# A minibinder against a putative nucleotidyltransferase

The target is a putative nucleotidyltransferase from Desulfobacterales, and the sequence used may represent only one domain of it. Its binding site is a largely helical surface, formed by a stretch late in the chain together with residues near the amino terminus.

Target sequence: MLDIFRKNGQKHGQEQEKRKPGSNMGNMDEKIKNYFQHREEVASVYLFGSRAAGRQMAASDVDIAVLLHYKYLASANALQEKYLVELGRILKKDIHPVMMNHAGEILLKQILSKGRRLLVRDSYFDSYFTMIAVSRIADFNYYLKQMQDGMKQKILES

Starting sequence of the 94-residue minibinder: DEFEFDDDDDDEDLEILLIMLKIFVKIAGKMPEEDKAFFAKHYLRKGKLLAKRASGKAAKQFRKYLKELIEKHNPPPPVRKLLDEIREIFEKAS

The predicted pose of the binder on its target:
């Protein structure tokens, strides 16, 4: 959760201007960005999982999170299947597309705290959705901690 | 991002609330009024809950950061009112 805000000290997220030109991460990033760049349904795109962290193996799935504008939600399942097939063909890898609009709190936390933005087409909606998601994640973590503390207390009392 | 607190669980929750308020301050000017009202009510509720548990030190730090948000961003009156209400809640809790 807190890691999604660490980019404030980096201008435009432009660290990649010195990144190894032609690295697999940079080349794949550009292909993903180009695929989504002109899709009107897309508000933002994140890379998450092992590839966002740089721990990828050659066979690792490409975990991609897509935030859709609300008026396209009825098409979300069809779009997810489209992205899986088309982007998989472009990258020649197994793609794991996640539609952020339907993601639960655990998955949203993984995307927002451990992932990175590849593309932001609508910065207002991306920020708006992030505000909702962070609030949901915080409430969920609070509930889990209360359950864990209650379990520990029961064990100690038994 | 620059917010620092003691390292108990309450400090993490205060940091999260500050992050959410920082985002809210930045985008509230473009929000529909009903959305602004919803988030203001939600964050006020979170502030009230956290104020019951905050240490005096944590509450003082939190109020300082809220003041800094107001000064840095000069938010419009409805958002400023929310931030001032939250500051007051934490002042009374200390």
């Amino acid at each position: 959760m807190l890691d999604i805000f660490r980019k404030n000290g980096q201008k435009h997220g432009q660290e990649q201007e010195k990144r190894k030109p032609g690295s697999n991460m940079g080349n794949m990033d550009e292909k993903i960005k180009n695929y989504f760049q002109h899709r009107e349904e897309v508000a933002s795109v994140y890379l998450f999982g092992s590839r966002a962290a740089g721990r990828q193996m050659a066979a690792s799935d490409v975990d991609i999170a897509v935030l859709l504008h609300y008026k396209y939600l009825a098409s979300a399942n069809a779009l997810q299947e489209k992205y899986l097939v088309e982007l998989g063909r472009i990258l020649k890898k197994d793609i794991h597309p996640v539609m952020m609009n339907h993601a639960g709190e655990i998955l949203l936390k993984q995307i927002l705290s451990k992932g990175r933005r590849l593309l932001v087409r609508d910065s207002y909606f991306d920020s708006y959705f992030t505000m909702i998601a962070v609030s949901r994640i915080a409430d969920f973590n609070y509930y889990l901690k209360q359950m864990q503390d209650g379990m520990k207390q029961k064990i100690l009392e038994s | 991002d620059e917010f620092e607190f003691d390292d108990d669980d309450d400090d993490e929750d205060l940091e999260i609330l500050l992050i959410m308020l920082k985002i809210f301050v930045k985008i509230a000017g473009k929000m529909p009024e009903e959305d602004k009202a919803f988030f203001a009510k939600h964050y006020l509720r979170k502030g009230k809950l956290l104020a019951k548990r905050a240490s005096g030190k944590a509450a003082k730090q939190f109020r300082k950061y809220l003041k800094e948000l107001i000064e840095k961003h000069n938010p419009p009156p409805p958002v400023r009112k929310l931030l001032d209400e939250i500051r007051e809640i934490f002042e009374k809790a200390s």

All structures and binding outcomes here were computed, and none has been checked by experiment.

The starting binder used two helices. Helix 1 laid I16, I19, M20, I23, F24 and I27 against the target. Helix 2 added F39 and Y43, along with polar contacts from D35, H42, R45 and K46. Each variant was made from, and compared with, the best design so far, called the incumbent. Mutations always refer to binder positions.

## The surface around target Y128 and M131

The predicted effect of D13N/D35W was to reduce binding relative to the starting design. Binder D35, in helix 2, had hydrogen-bonded to target Y128 and rested against it, whereas D13 in helix 1 had no lasting contact. Tryptophan replaces a small hydrogen-bond acceptor with a bulky ring, which may have fitted poorly. The variant could not be placed reliably on the target, however, so the cause remained uncertain.

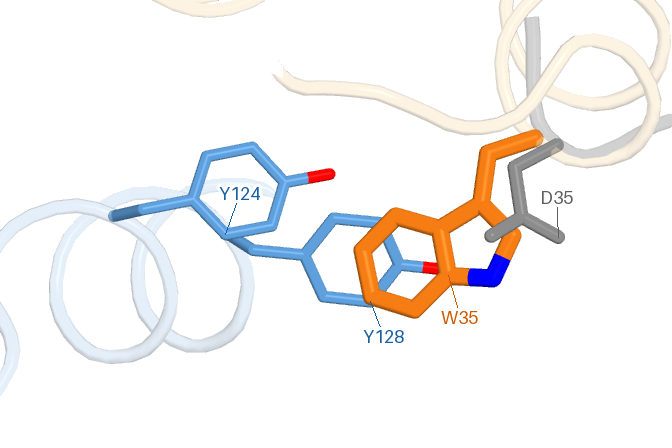
D35W is overlaid on the earlier pose near target Y124 and Y128, with the old side chain gray, the new one orange and target residues blue, as in all the close-ups. The close-ups each come from a single predicted structure, whose polar contacts are dashed; the discussion ignores those that don't recur across predictions.

The modelled interaction between the target and the F24Y/P32I variant suffered, and no dependable pose emerged. Binder F24 had lain against target M131, while P32, in the loop between the helices, only grazed target Y124. A new hydroxyl might be costly beside a nonpolar methionine, and removing proline might loosen the loop, but the two effects could not be separated.

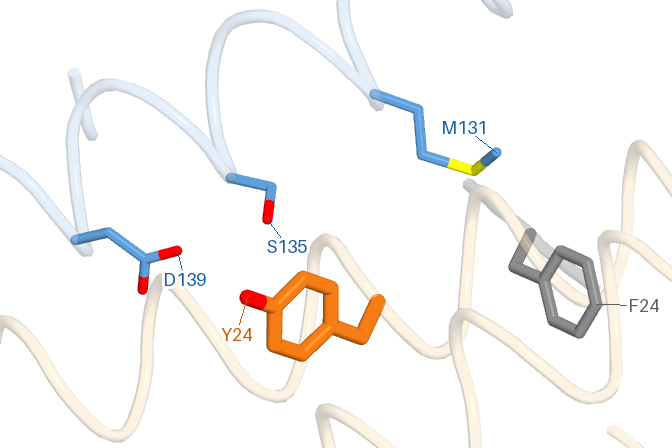
F24Y is overlaid on the earlier pose, with target M131, S135 and D139.

When I23V/D35P was introduced, the predicted complex was weaker and its geometry unresolved. Binder I23 had contacted target S127 and M131, and valine offers one carbon less to that surface. Proline at 35 removes the group that bonded to target Y128 and also constrains the backbone. Either could have contributed.

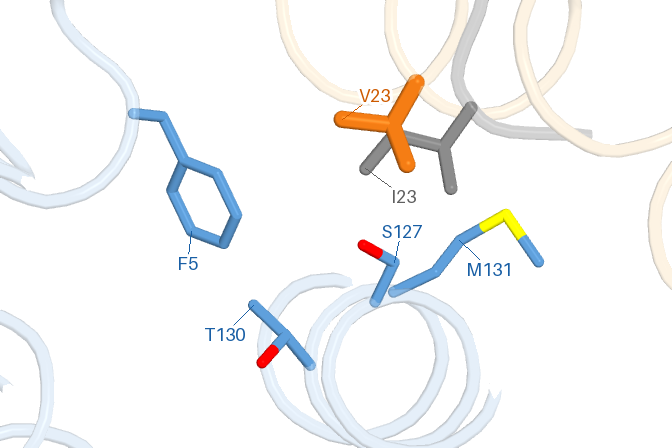
I23V is shown with target F5, S127, T130 and M131.

Computed binding by the D35A/F39Y variant resembled that of the incumbent, which was retained. Binder A35 gave up the contact with target Y128. In helix 2, Y39 still met target Y128 and M131 but no longer reached I132. The pose moved, and binder I27 and M31 lost touch with target M131. The hydrogen bond from position 35 thus appeared dispensable in this setting, although the tyrosine may have compensated for it.

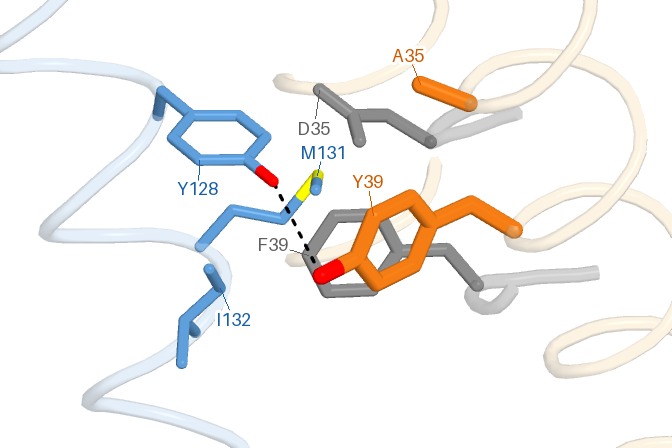
F39Y and D35A are shown with target Y128, M131 and I132.

With I27Q/R53G in the binder, the complex was expected to be less stable, and it had no well-defined arrangement. Binder I27 had nestled among target Y124, S127, Y128 and M131, while R53 in helix 2 made no persistent contact. A polar amide is a poor substitute for isoleucine among aromatic rings and methionine, although glycine could also have destabilized helix 2.

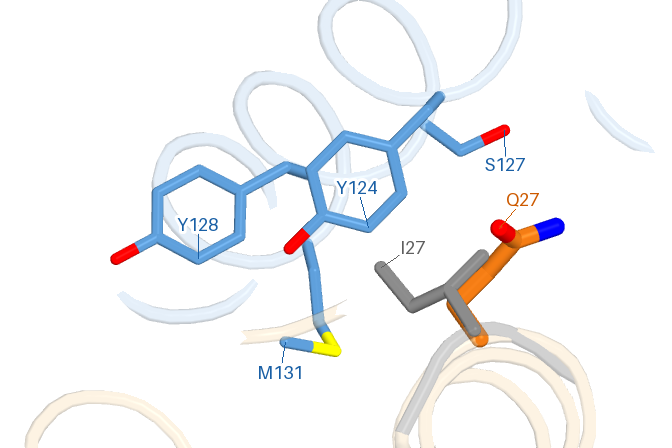
I27Q is overlaid on the earlier pose, with target Y124, S127, Y128 and M131.

Once I27P/D35S was introduced, the design became a weaker binder in the prediction, again without a trustworthy pose. Proline cannot donate the backbone hydrogen bond that a helix requires, so it may have distorted helix 1 where binder I27 had met the target. Serine also removed the carboxylate beside target Y128, though the earlier alanine variant had tolerated that loss.

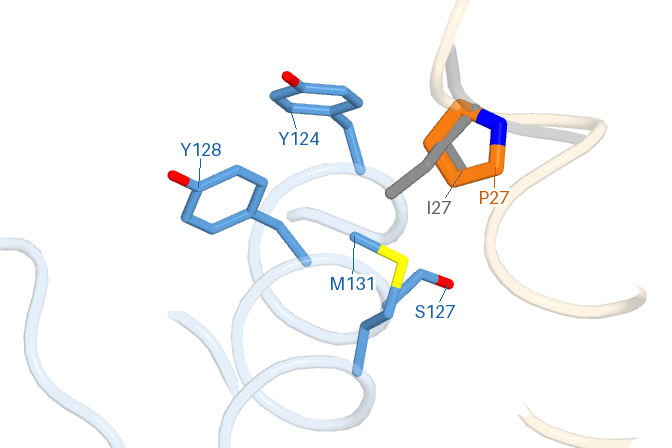
I27P is overlaid on the earlier pose, with target Y124, S127, Y128 and M131.

## Along helix 1

What K22Q did to predicted binding was essentially nothing, and the starting design remained the incumbent. Binder K22 had only brushed target N8, and Q22 had no regular partner. In a shifted pose, binder I19 gained target L2 while binder M31 lost target M131. The charge at this peripheral position seemed to matter little.

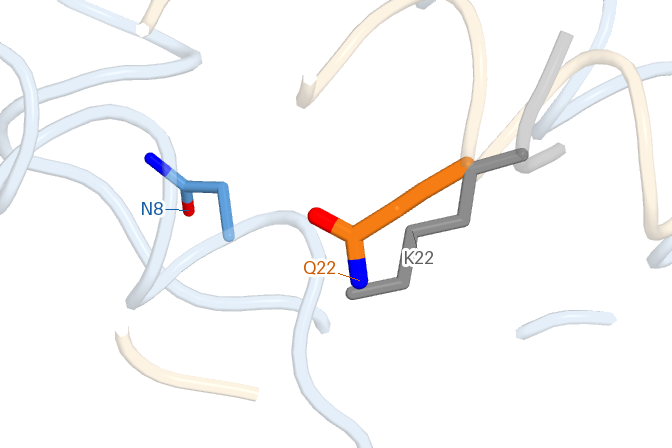
K22Q is shown with target N8.

The computed interaction between the target and the E4D/I16M variant benefited greatly, and this design became the incumbent. Binder position 4, in the amino-terminal loop, made no sustained contact before or after. At position 16, isoleucine had touched target M1, whereas methionine lay against target V134, I137 and A138. As the pose changed, binder E12 formed a salt bridge with target K109 and binder I23 reached target T130. The long, flexible methionine plausibly suited this nonpolar patch better than a branched side chain, though it was never tested apart from E4D.

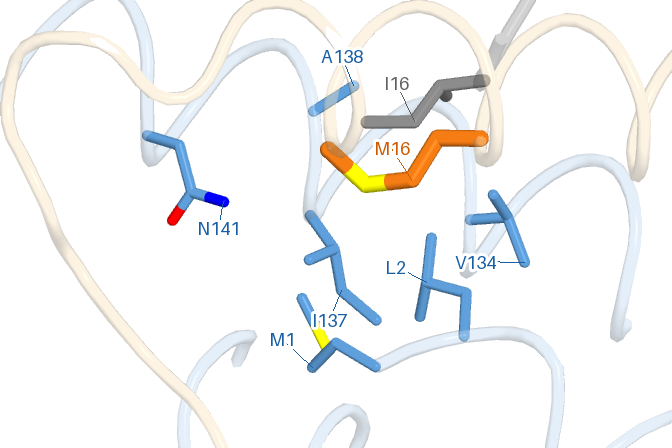
I16M is shown with target M1, L2, V134, I137, A138 and N141.

## Both helices across the target's central face

When K46V/H73S was introduced, the modelled complex was much weaker and could not be positioned with confidence. Binder K46 in helix 2 had formed a salt bridge with target D139, and valine has neither the charge nor the reach to replace it. Binder H73, in helix 3, had no stable contact. The missing charge pair was the more direct explanation, but an effect of H73S on the fold could not be excluded.

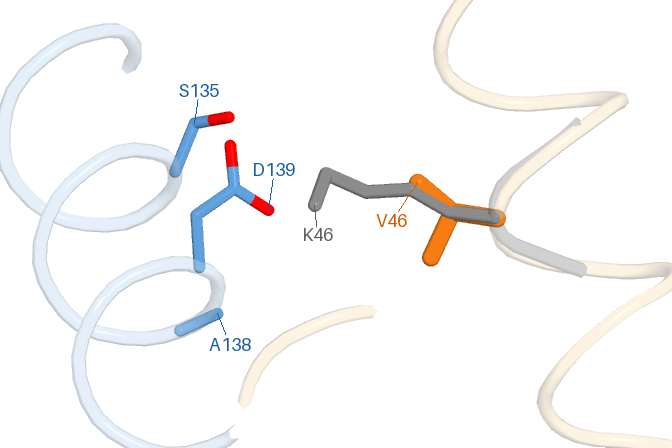
K46V is overlaid on the earlier pose, with target S135, A138 and D139.

Predicted binding by the D35E/L49R variant surpassed that of the incumbent, and both mutations were carried forward. In the incumbent, binder D35 had only hydrogen-bonded to target Y128. In the adjusted pose, E35 kept the bond and also leaned on the tyrosine, perhaps helped by its extra methylene. Neither leucine nor arginine at binder position 49, in helix 2, held a steady contact in this comparison, so its share of the gain was unclear.

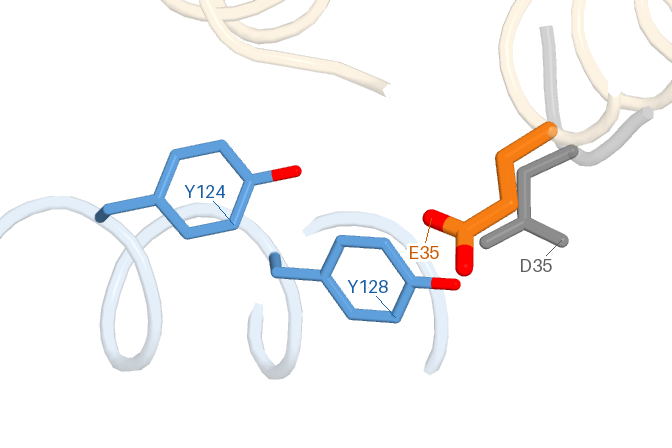
D35E is shown with target Y124 and Y128.

With M16W/I27W in the binder, the complex was expected to be far less stable, and no credible pose was found. Binder M16 had fitted against target I4, V134, I137 and A138, and I27 against target Y124, S127, Y128 and M131. Tryptophan is hydrophobic, but large and rigid. At one or both sites it probably could not fit between the helix and the target.

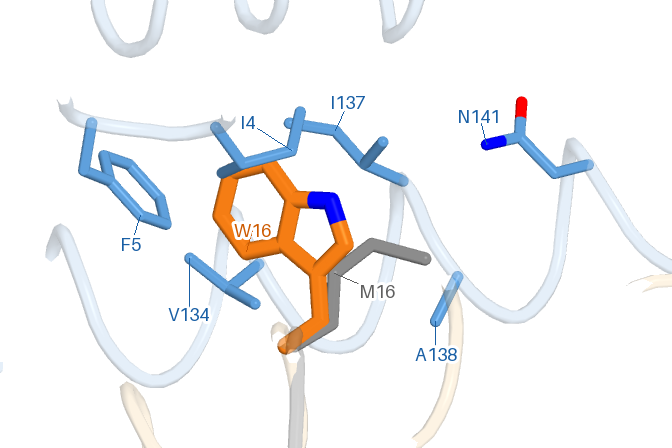
M16W is overlaid on the earlier pose, with target I4, F5, V134, I137, A138 and N141.

Once I27V was introduced, the design became a much weaker binder by prediction. Binder V27 retained target Y124 but lost S127, Y128 and M131. The pose shifted, and a new contact between binder D9 and target K145 did not make up the difference. Because this mutation stood alone, the loss could be assigned to the removal of one methyl group. Position 27 apparently needed a close match in shape as well as nonpolar character.

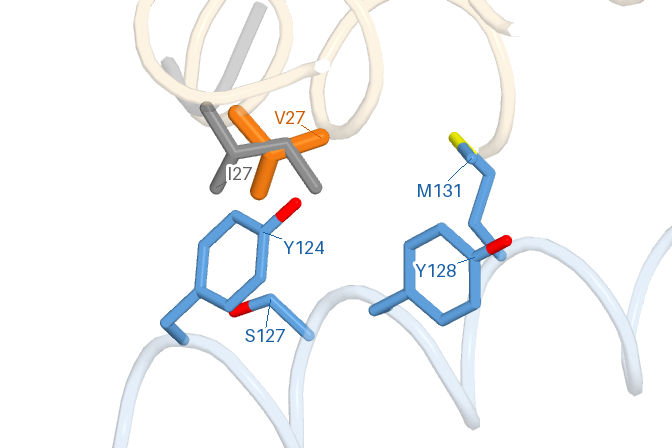
I27V is shown with target Y124, S127, Y128 and M131.

The computed effect of P32E/E35L was to reduce binding sharply. Binder L35 still touched target Y128 but could not hydrogen-bond to it, and E32 lost the proline's marginal contact with target Y124. Since an earlier variant had tolerated alanine at 35, the missing bond might not be the whole explanation. Proline may have helped to shape the loop, although its replacement was never tested alone.

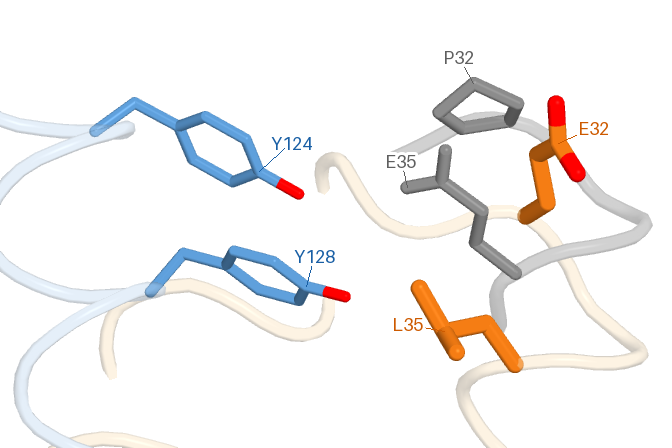
E35L and P32E are shown with target Y124 and Y128.

The predicted interaction between the target and the I19L/K46E variant suffered severely. In helix 1, binder L19 kept target I4 and F5 and added V134, while binder M16 gained target L2 in the altered pose. Binder K46, however, had rested on target S135 and paired with D139, and E46 now put a negative charge beside that aspartate. Binder H42 also lost its hydrogen bond to target S135. Repulsion in place of attraction probably outweighed the added nonpolar contacts.

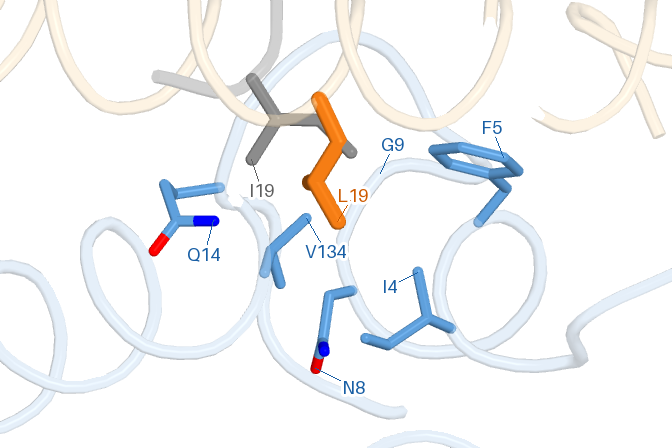
I19L is shown with target I4, F5, N8, G9, Q14 and V134.

## Around target S135 and D139

When M20I/Y43N was introduced, the modelled complex was tighter, and the variant became the incumbent. Binder I20 in helix 1 met target V134 and S135, as methionine had, while N43 in helix 2 gave up the tyrosine's contact with target M131. These local changes did not explain the gain. The pose also shifted, bringing binder M31 onto target M131, binder D9 against target K145, and binder D13 into a salt bridge with that lysine. The pair may have let the helices settle more favorably.

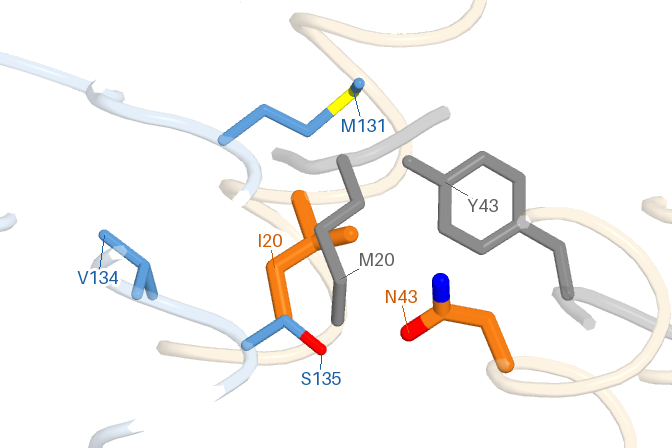
M20I and Y43N are shown with target M131, V134 and S135.

Predicted binding by the K46R variant exceeded that of the incumbent, which it replaced. Binder K46 had hydrogen-bonded to target S135 and formed a salt bridge with D139. R46 preserved both interactions, added a hydrogen bond to the S135 backbone, and lay against target S135 and A138. Binder F39 also reached target S135, while binder R49 lost a salt bridge it had by then formed with D139. Arginine's broad guanidinium group can donate hydrogen bonds in several directions, which likely explained the benefit of this single mutation.

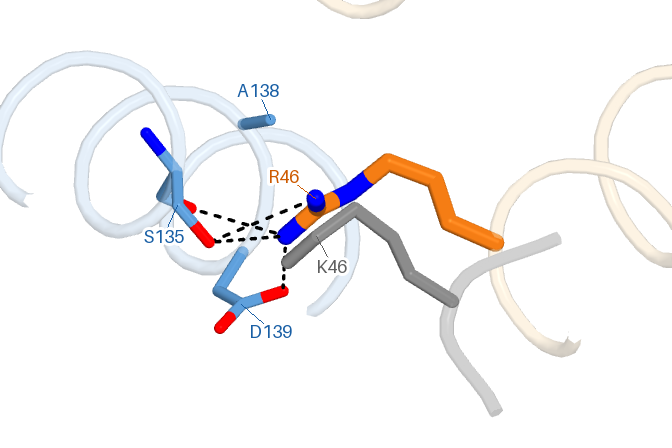
K46R is shown with target S135, A138 and D139.

With F3Y/R49Q in the binder, the complex was expected to be about as stable as before, so neither mutation was kept. Binder position 3, in the amino-terminal loop, remained without a consistent partner. Q49 rested on target Y142 as R49 had, and binder M16 picked up target N141. With R46 in place, the charge at 49 appeared unnecessary.

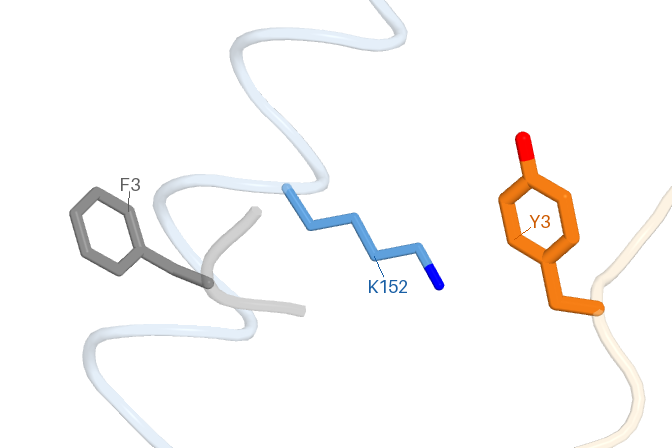
F3Y is shown with target K152, the old binder being overlaid on the new pose.

Once I27L/R46F was introduced, the design became a weaker binder in the calculation. Binder L27 kept target Y124, S127 and Y128 but lost M131. Binder F46 touched only target A138, forfeiting the hydrogen bonds and salt bridge. Binder M31 and F39 gained target Y128 while losing target M131 and S135, respectively, and binder R49 paired with target D139 again. That substitute bridge evidently did not offset the losses, though the two mutations' shares were unknown.

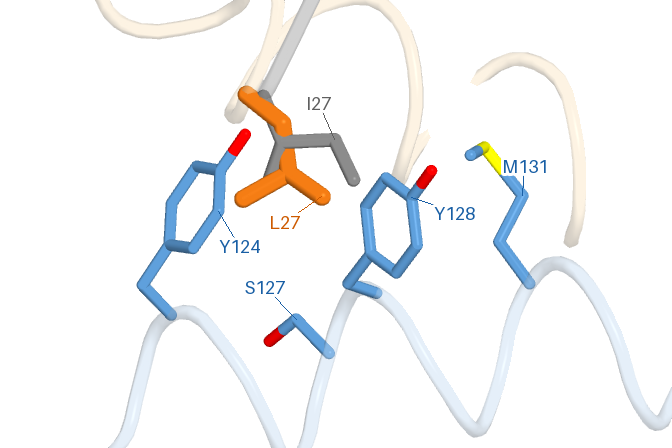
I27L is shown with target Y124, S127, Y128 and M131.

## The interface as a whole

The best design carried E4D/I16M/M20I/D35E/Y43N/K46R/L49R. It was predicted to bind far better than the start, with a confidently modelled interface.

Final binder sequence: DEFDFDDDDDDEDLEMLLIILKIFVKIAGKMPEEEKAFFAKHNLRRGKRLAKRASGKAAKQFRKYLKELIEKHNPPPPVRKLLDEIREIFEKAS

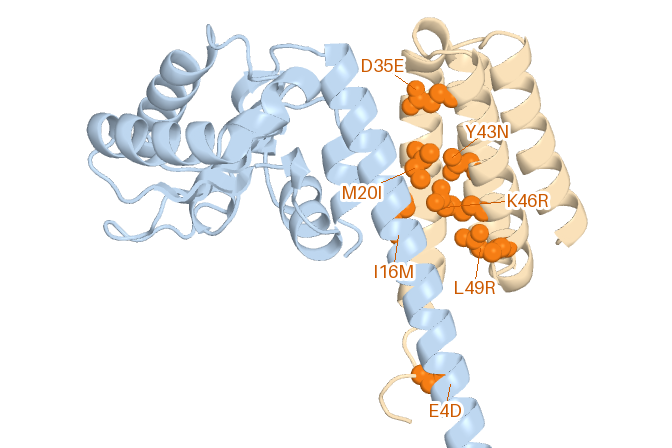
The final complex is shown with the target pale blue, the binder pale orange, and side chains that differ from the start as orange spheres.

The predictions favored a closely fitted nonpolar face on binder helix 1. Methionine at 16 covered target V134, I137 and A138, while binder I19, I20, I23 and F24 continued the surface across target I4, V134, S135, T130 and M131. Isoleucine was preferred at 27, among target Y124, S127, Y128 and M131. Even valine was costly there, and every other replacement, each accompanied by a second mutation, also scored below its incumbent.

On helix 2, the predictions favored arginine at 46 to engage target S135 and D139 together. Glutamate at 35 suited target Y128, although the evidence came from paired mutations, and binder F39 supplied nonpolar contact with target M131 and I132. At the rim, binder E12 complemented target K109, while positions 22 and 49 accepted glutamine. The changes best avoided, on these predictions, were a negative or nonpolar side chain at 46, a different shape or a polar group at 27, and, less certainly, tryptophan in the fitted face or loss of the loop proline at 32.